# Designing a nanobody against a RelE/ParE family toxin

Target sequence: MKNFKFINKQSHKEFKTLPETIRIRFANDLNAICQNKAPFSKFKHLKESVGIGAIELIENGRPAFRTIYVAKFQNTVFILHSFTKTTNGVDKKAMAIAKKRYKLISLV

Starting nanobody sequence: QVQLQESGGGLVQAGGSLRLSCAASGSDFDLSTVGWYRQAPGKQREFVAISFAGVAVYAGSVKGRFTISRDNAKNTVYLQMNSLEPEDTAVYYCNVNDMINGYWGQGTQVTVSA

Folding the sequences together gives this model.
Amino acid sequence: MKNFKFINKQSHKEFKTLPETIRIRFANDLNAICQNKAPFSKFKHLKESVGIGAIELIENGRPAFRTIYVAKFQNTVFILHSFTKTTNGVDKKAMAIAKKRYKLISLV
Amino acid sequence: QVQLQESGGGLVQAGGSLRLSCAASGSDFDLSTVGWYRQAPGKQREFVAISFAGVAVYAGSVKGRFTISRDNAKNTVYLQMNSLEPEDTAVYYCNVNDMINGYWGQGTQVTVSA
């Protein structure tokens, strides 16, 4: 029912640089979310660090990967930021990027 | 503005193949998510396949039989449908989502006879 979009060219480029197996796993998660189903991967709500309705998909490993999306809207899931996790705990740089891009949604 | 033109539908016997095309006019096709959806009589529109960021995702019922592809130079998305079954009978719709808007085609009829 919903469609998904990259919020900008940078978000698209980041996702495309993820390894193919990770891109396929996150793509399956995002497609499930667009059908109003739960993602298959582990996830974390980012209400305080990014904004209401922001969720981080989690692929642990060496290296570990993340993608952050917003699904609170009726018709659209926005992909904000995809990255390789290089820190234990909160990745403040990644959260700041996602938060800045979260604000772009109101402009579209 | 994006305008979508679908083609390639028709009547085919079970086990046959069809290739659907959807030509989009507009910019930023490379950055768009593109896909195919279908609607059988009396049923809800359902997901068939999507292509984005160099990967594709398929509905379970068509995986292994259908292949989505895209030609960014021609602003065209394709759906190769092999090993068609009567339950694949539906109107097939092209969908393109750029960073601003989503667009739907008018649909092309695919009919698979037993």

The target is a RelE/ParE family toxin from a type II toxin-antitoxin system of Pseudomonadota. All structures and outcomes here are computed predictions, untested by experiment. Numbering runs sequentially along each chain and follows no antibody scheme.

The site combines a target strand, N3 to F6, with the following loop and nearby helices. In the starting binder, T33 of CDR1 and N97 and I100 of CDR3 hydrogen-bond to the strand, while L31 and M99 lie against target K9. CDR2 spans target F4, F6 and F15 and the helical surface from R23 to N31. Each trial modifies the parent sequence, meaning the best design so far.

1. The binder bearing M99W and I100V is predicted to engage the target less tightly than the parent sequence does. Tryptophan rests on target N8 and K9 as methionine did, and V100 keeps the backbone hydrogen bond to target K5. These unchanged contacts do not explain the loss, and neither substitution is kept.

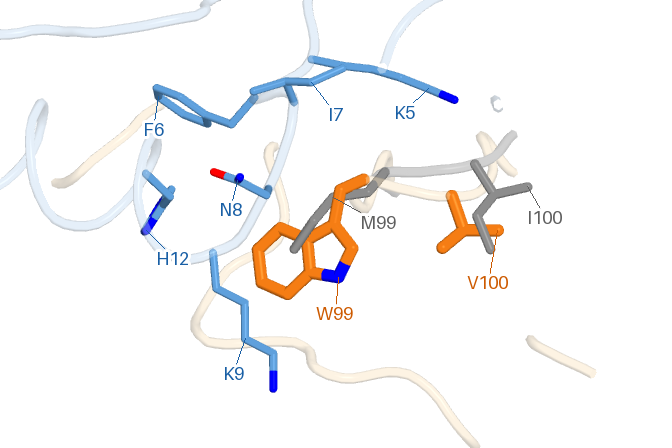
Binder M99W and I100V near target K5, N8 and K9, with old side chains gray, new ones orange and target residues blue. Each close-up shows one of several predicted models, with close polar atoms joined by dashes; the discussion ignores those that don't recur across predictions.

2. The F52Y, D98T variant is predicted to bind far less tightly and is discarded. Binder F52 lay among target F4, F6, F15 and A27, while D98 only grazed target K5. The variant cannot be placed reliably. Tyrosine's hydroxyl may be costly to bury among nonpolar residues, although D98T could also contribute.

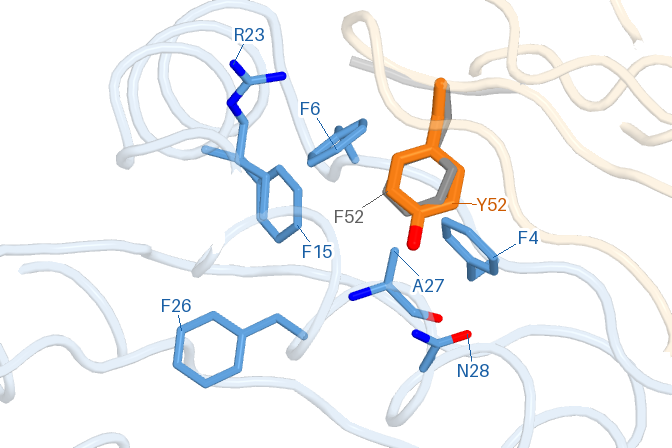
F52Y among target F4, F6, F15 and A27, with the variant laid onto the earlier pose.

3. Once T33G and M99A are introduced, modelled binding is about the same, so the parent sequence stays. G33 gives up packing on target F4 but hydrogen-bonds through its backbone to N3 and F4. A99 leaves target N8 and K9 for T76 and V108. Binder I100 loses its bond to target K5, while binder L31 and N95 gain bonds to the strand, perhaps compensating.

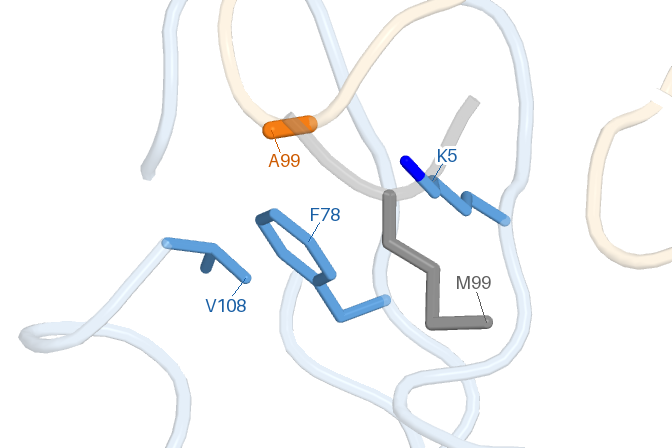
M99A near target K5, F78 and V108, with the old binder laid onto the new pose.

4. The binder bearing V55E and M99L is expected to engage the target far less tightly and is set aside. V55 covered target R23 and I24, and M99 met target N8 and K9, but no dependable arrangement now emerges. Glutamate may suit that packing role poorly despite the nearby arginine, though the two substitutions are not separated here.

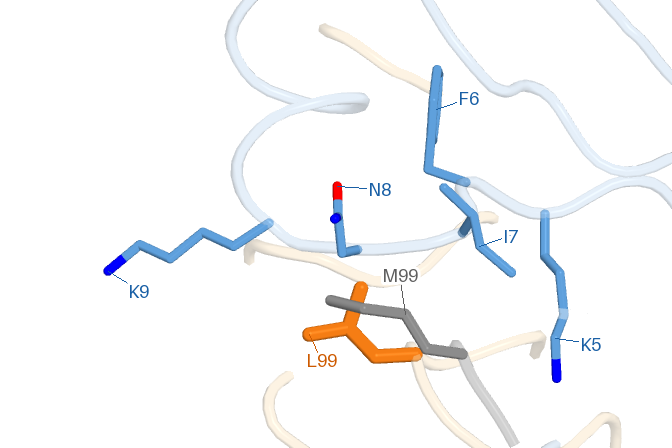
M99L beside target F6, N8 and K9.

5. The V55T, G102N variant has far weaker predicted binding and is dropped. Threonine resembles valine in shape, yet only brushes target R23, I24 and A27. Binder position 102 trades a marginal contact with target K5 for one with N3, against which binder N97 stops packing. Replacing a methyl with a hydroxyl plausibly weakens the nonpolar contact at 55, but G102N may share responsibility.

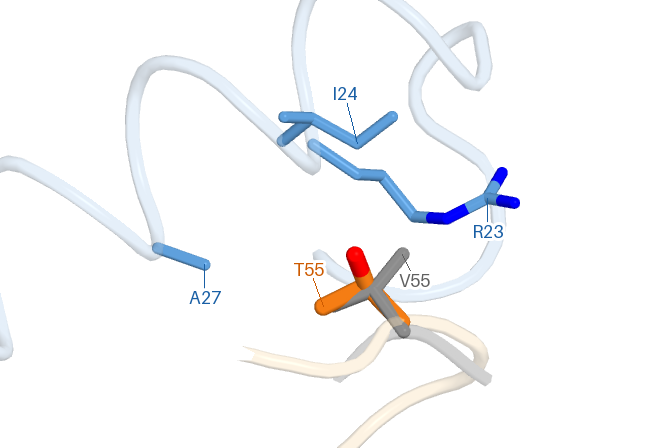
V55T beside target R23, I24 and A27.

6. Once D30H and N97R are introduced, predicted binding weakens, and the parent sequence stands. Position 30 loses its faint contact with target H12. R97 still lies against target N3, but lacks asparagine's hydrogen bond and brings a positive charge close to target K5. Repulsion is a reasonable explanation, possibly compounded by binder L31 losing its packing on target K9.

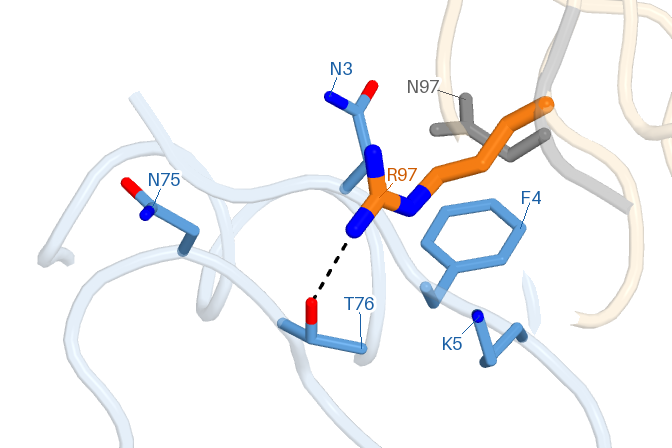
N97R near target N3 and K5.

7. The binder bearing L31R and M99F is computed to hold the target less tightly and is not retained. R31 preserves leucine's contacts with target K9 and H12, while F99 adds target F6 and H12 to the N8 and K9 that methionine reached. Placing arginine beside the like charge of target K9 may outweigh the broader packing.

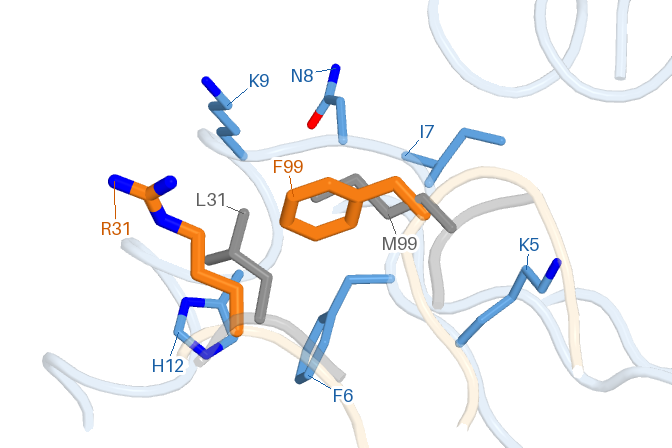
L31R and M99F near target F6, N8, K9 and H12.

8. The T33L, V55W variant is predicted to bind far less tightly and is discarded. Its position on the target is uncertain, so only the old contacts offer clues. Leucine cannot reproduce threonine's side-chain hydrogen bond to the target F4 backbone, and tryptophan may be too bulky for valine's place against target R23 and I24.

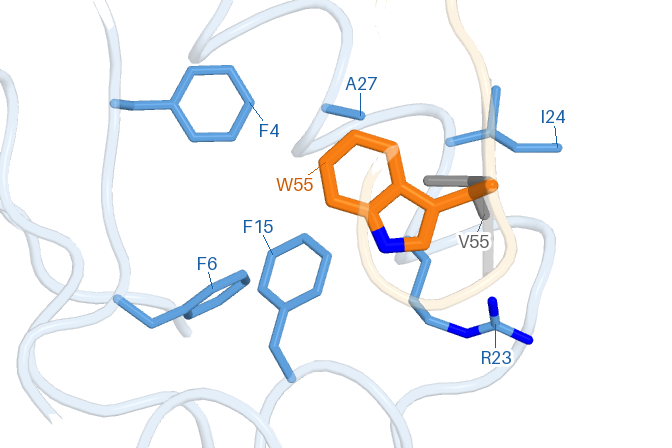
V55W near target R23, I24 and A27, with the variant superimposed on the earlier pose.

9. With G54D and D98M introduced, the binder is modelled as neither appreciably tighter nor weaker, and the parent sequence remains. Position 54 exchanges a backbone hydrogen bond to target R23 for a salt bridge to K16, possibly an even trade. M98 skims target K5 as aspartate did, and binder Y37 gains a hydrogen bond to target N3.

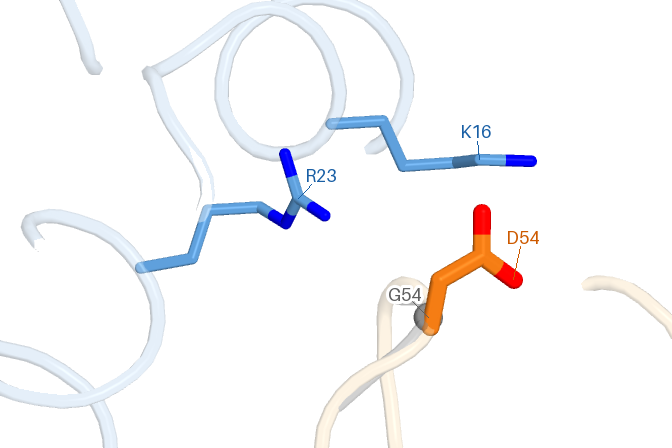
G54D with target K16 and R23.

10. The binder bearing A53I and D98S is predicted to engage the target far less tightly and is dropped. A53 sat against target F15 with its backbone bonded to R23, whereas D98 scarcely reached target K5. No trustworthy complex results. Isoleucine may overfill alanine's space, although an effect of D98S cannot be excluded.

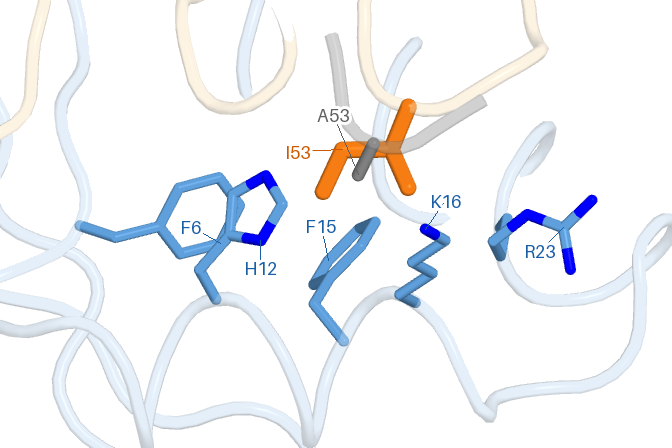
A53I near target F15, K16 and R23.

11. The F52R, N97L variant shows far weaker computed binding and is rejected. It has no well-defined placement on the target. Both substitutions could be costly: arginine brings charge to where F52 met the target's phenylalanines, and leucine removes the amide that hydrogen-bonded to target N3.

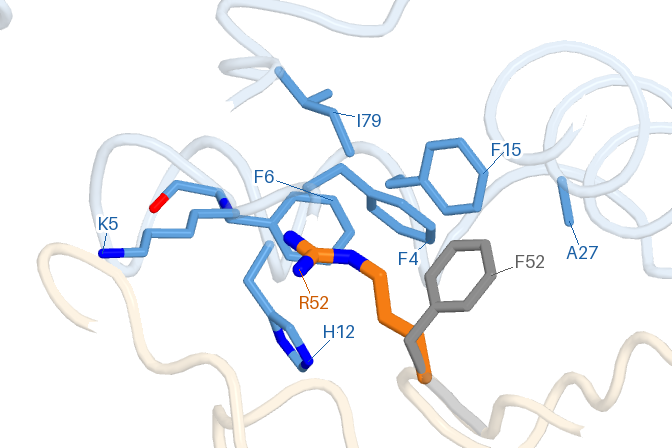
F52R among target F4, F6 and F15, with the variant laid onto the earlier pose.

12. Once V55W and V57I are introduced, predicted binding becomes far weaker, and neither is kept. The valines lined a target helix, V55 at R23 and I24 and V57 at A27, N28 and N31. The new contacts cannot be assigned with confidence. V55W also appears in trial 8, which strengthens the suspicion of crowding without isolating it.

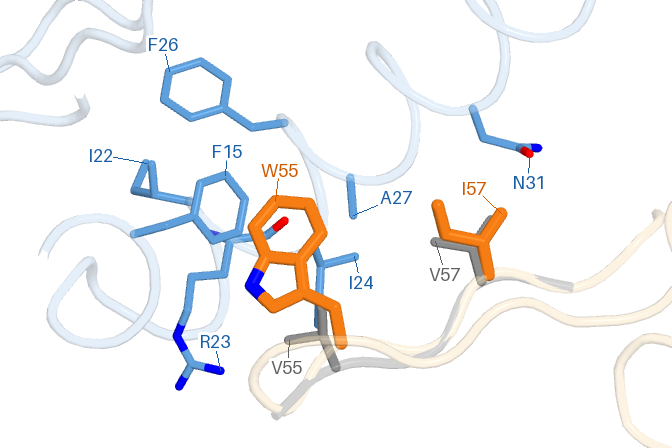
V55W and V57I along target R23, I24, A27 and N31, with the variant overlaid on the earlier pose.

13. The binder bearing D30E and N101G is predicted to engage the target more tightly, and it becomes the parent sequence. Aspartate grazed target H12, and the longer glutamate also approaches K16. Position 101 remains at the fringe of target K5. Such faint contacts do not account for the gain, though charge attraction or a more easily bent CDR3 might.

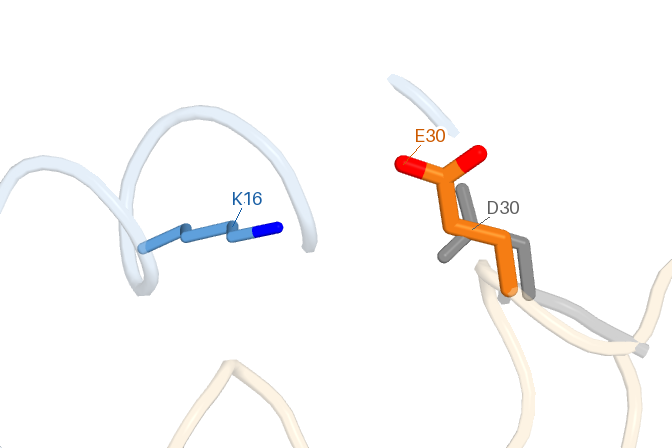
D30E near target K16.

14. The M99Q, G101Y variant is expected to bind less tightly than the new parent sequence and is set aside. In that parent, M99 rests on target F6 and N8. Glutamine hydrogen-bonds to both backbones but surrenders the packing on F6, while Y101 hardly meets target K5. The new bonds may not repay the loss of nonpolar contact or of glycine's flexibility.

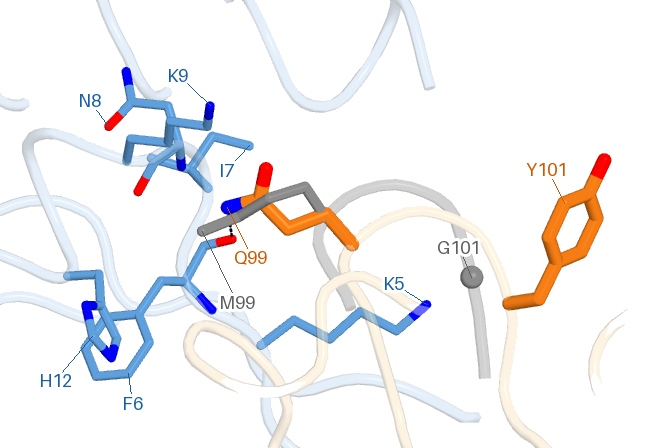
M99Q and G101Y near target K5, F6 and N8.

15. Once I50P and I100L are introduced, modelled affinity is about unchanged, so the parent sequence stays. Proline loses isoleucine's packing on target F4 and N31, and L100 loses the backbone bond to target K5. Binder F52 shifts from target F6 and F15 to target L30 and N31, and binder V55 gains target A27. This repacking may offset the losses.

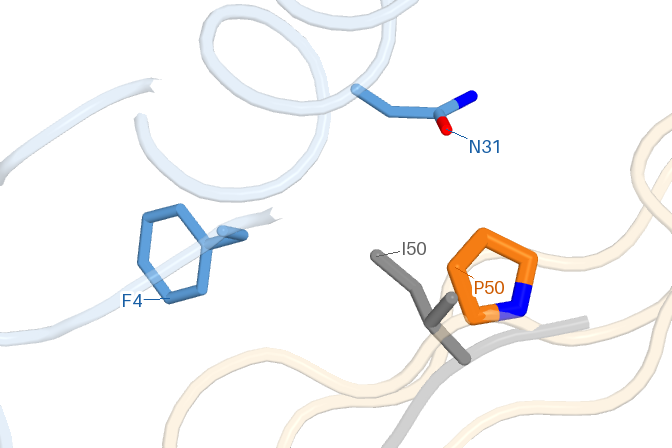
I50P beside target F4 and N31.

16. The binder bearing L31V and N95G is predicted to hold the target less tightly and is dropped. The shorter valine keeps target H12 but loses K9, and glycine removes a light touch on target N3. Binder D28 gains a salt bridge to target K9, while binder I50 loses target N31. Leucine's reach may matter, as may the shape of CDR3 at position 95.

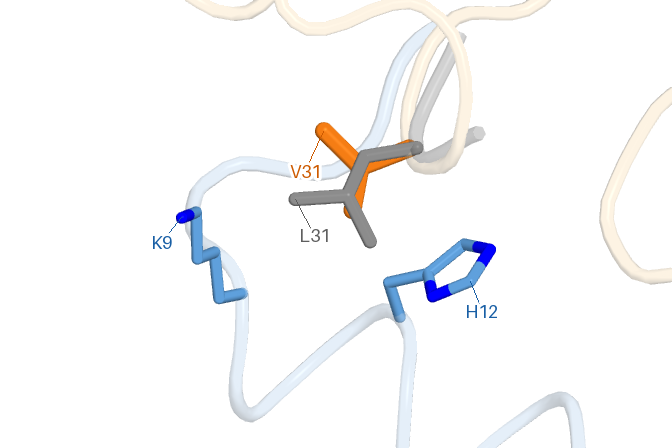
L31V beside target K9 and H12.

17. The F52Q, G54R variant is computed to bind far less tightly and is discarded. No reliable binding geometry is found. Glutamine puts a polar amide where F52 met target F4, F6, F15 and A27, and arginine replaces a glycine that lay near target R23. Lost hydrophobic packing and charge repulsion are both plausible causes.

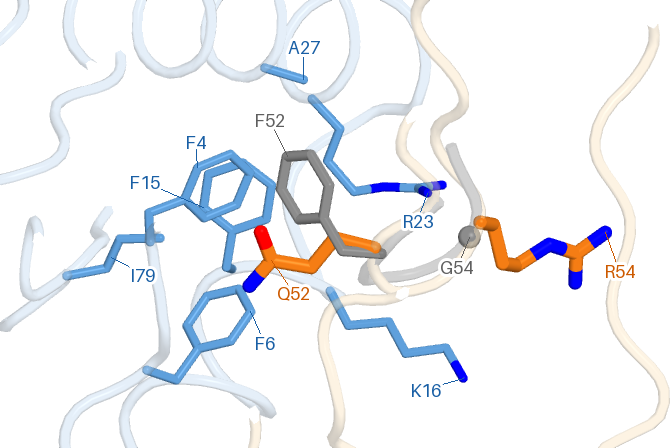
F52Q and G54R near target F4, F6, F15, K16 and R23, with the variant laid onto the earlier pose.

18. With T33I and F52P introduced, predicted binding is about as tight as before, and the parent sequence is retained. Proline keeps target F4 and A27 but loses F6 and F15. Isoleucine forfeits threonine's hydrogen bond yet spreads across target F4, K5 and F6. An aromatic ring at 52 thus appears dispensable, at least alongside I33.

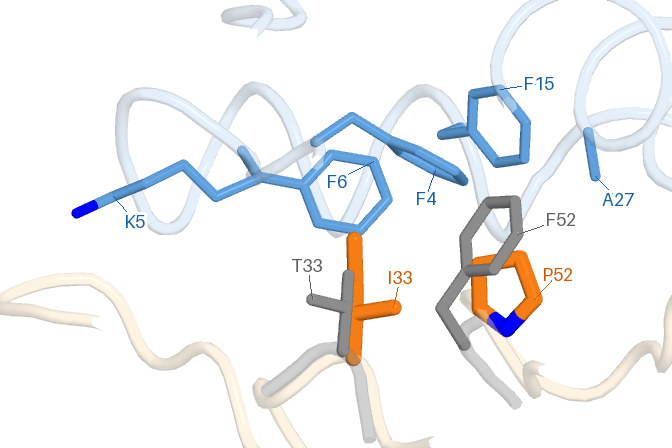
T33I and F52P near target F4, K5, F6 and A27.

19. The binder bearing F52V and M99L is predicted to engage the target far more tightly than the parent sequence does, and both substitutions are kept. Valine retains target F4 and F6 while releasing F15 and A27. Leucine keeps methionine's contacts with target F6 and N8, adds K9, and bonds through its backbone to K5. Binder E30, N95 and D98 gain hydrogen bonds to target H12, N3 and K5, respectively. A smaller nonpolar residue at 52 may let the loops settle more closely, but neither substitution can be credited alone. The result also suggests that V55E drove the loss in trial 4.

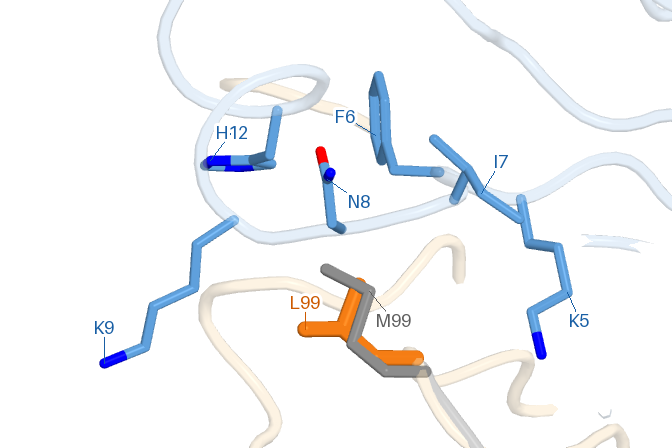
M99L with target K5, F6, N8 and K9.

The best design overall carries D30E, F52V, M99L and N101G. Its interface is modelled with confidence, and its predicted binding is far tighter than that of the starting nanobody.

Final sequence: QVQLQESGGGLVQAGGSLRLSCAASGSDFELSTVGWYRQAPGKQREFVAISVAGVAVYAGSVKGRFTISRDNAKNTVYLQMNSLEPEDTAVYYCNVNDLIGGYWGQGTQVTVSA

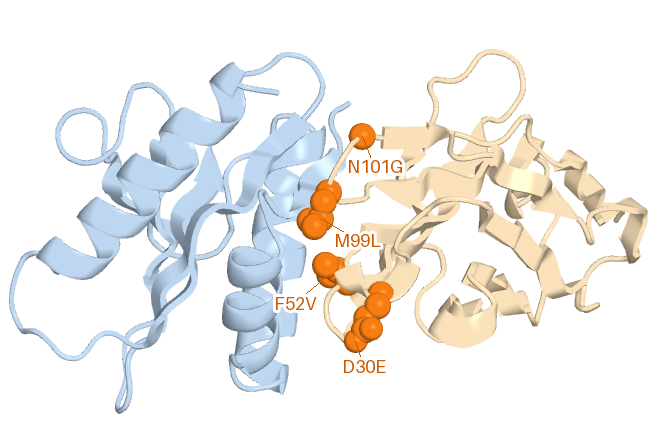
The final complex, with the target pale blue, the binder pale orange and the side chains changed from the start as orange spheres.

Against this target, the predictions favor hydrogen bonds along the strand, flanked by compact nonpolar packing. Binder T33 bonds to the target F4 backbone, Y37 and N95 to target N3, and the backbone of residues 98 to 100 to target K5. Binder position 52, facing target F4 and F6, appears to need a nonpolar side chain. Valine there does best, paired with leucine at 99 against target F6, N8 and K9. The predictions also favor keeping binder A53 small against target F15, V55 and V57 on the target helix, and L31 across target K9 and H12. At the rim, they favor glutamate at 30 together with glycine at 101.

Because every trial pairs substitutions, these preferences remain inferences. With that caution, the predictions favor avoiding polar or charged groups at binder positions 52 and 55, added bulk at 53 and 55, aromatic rings at 99, and positive charge at 31, 54 and 97, where the target presents its own lysines and arginine.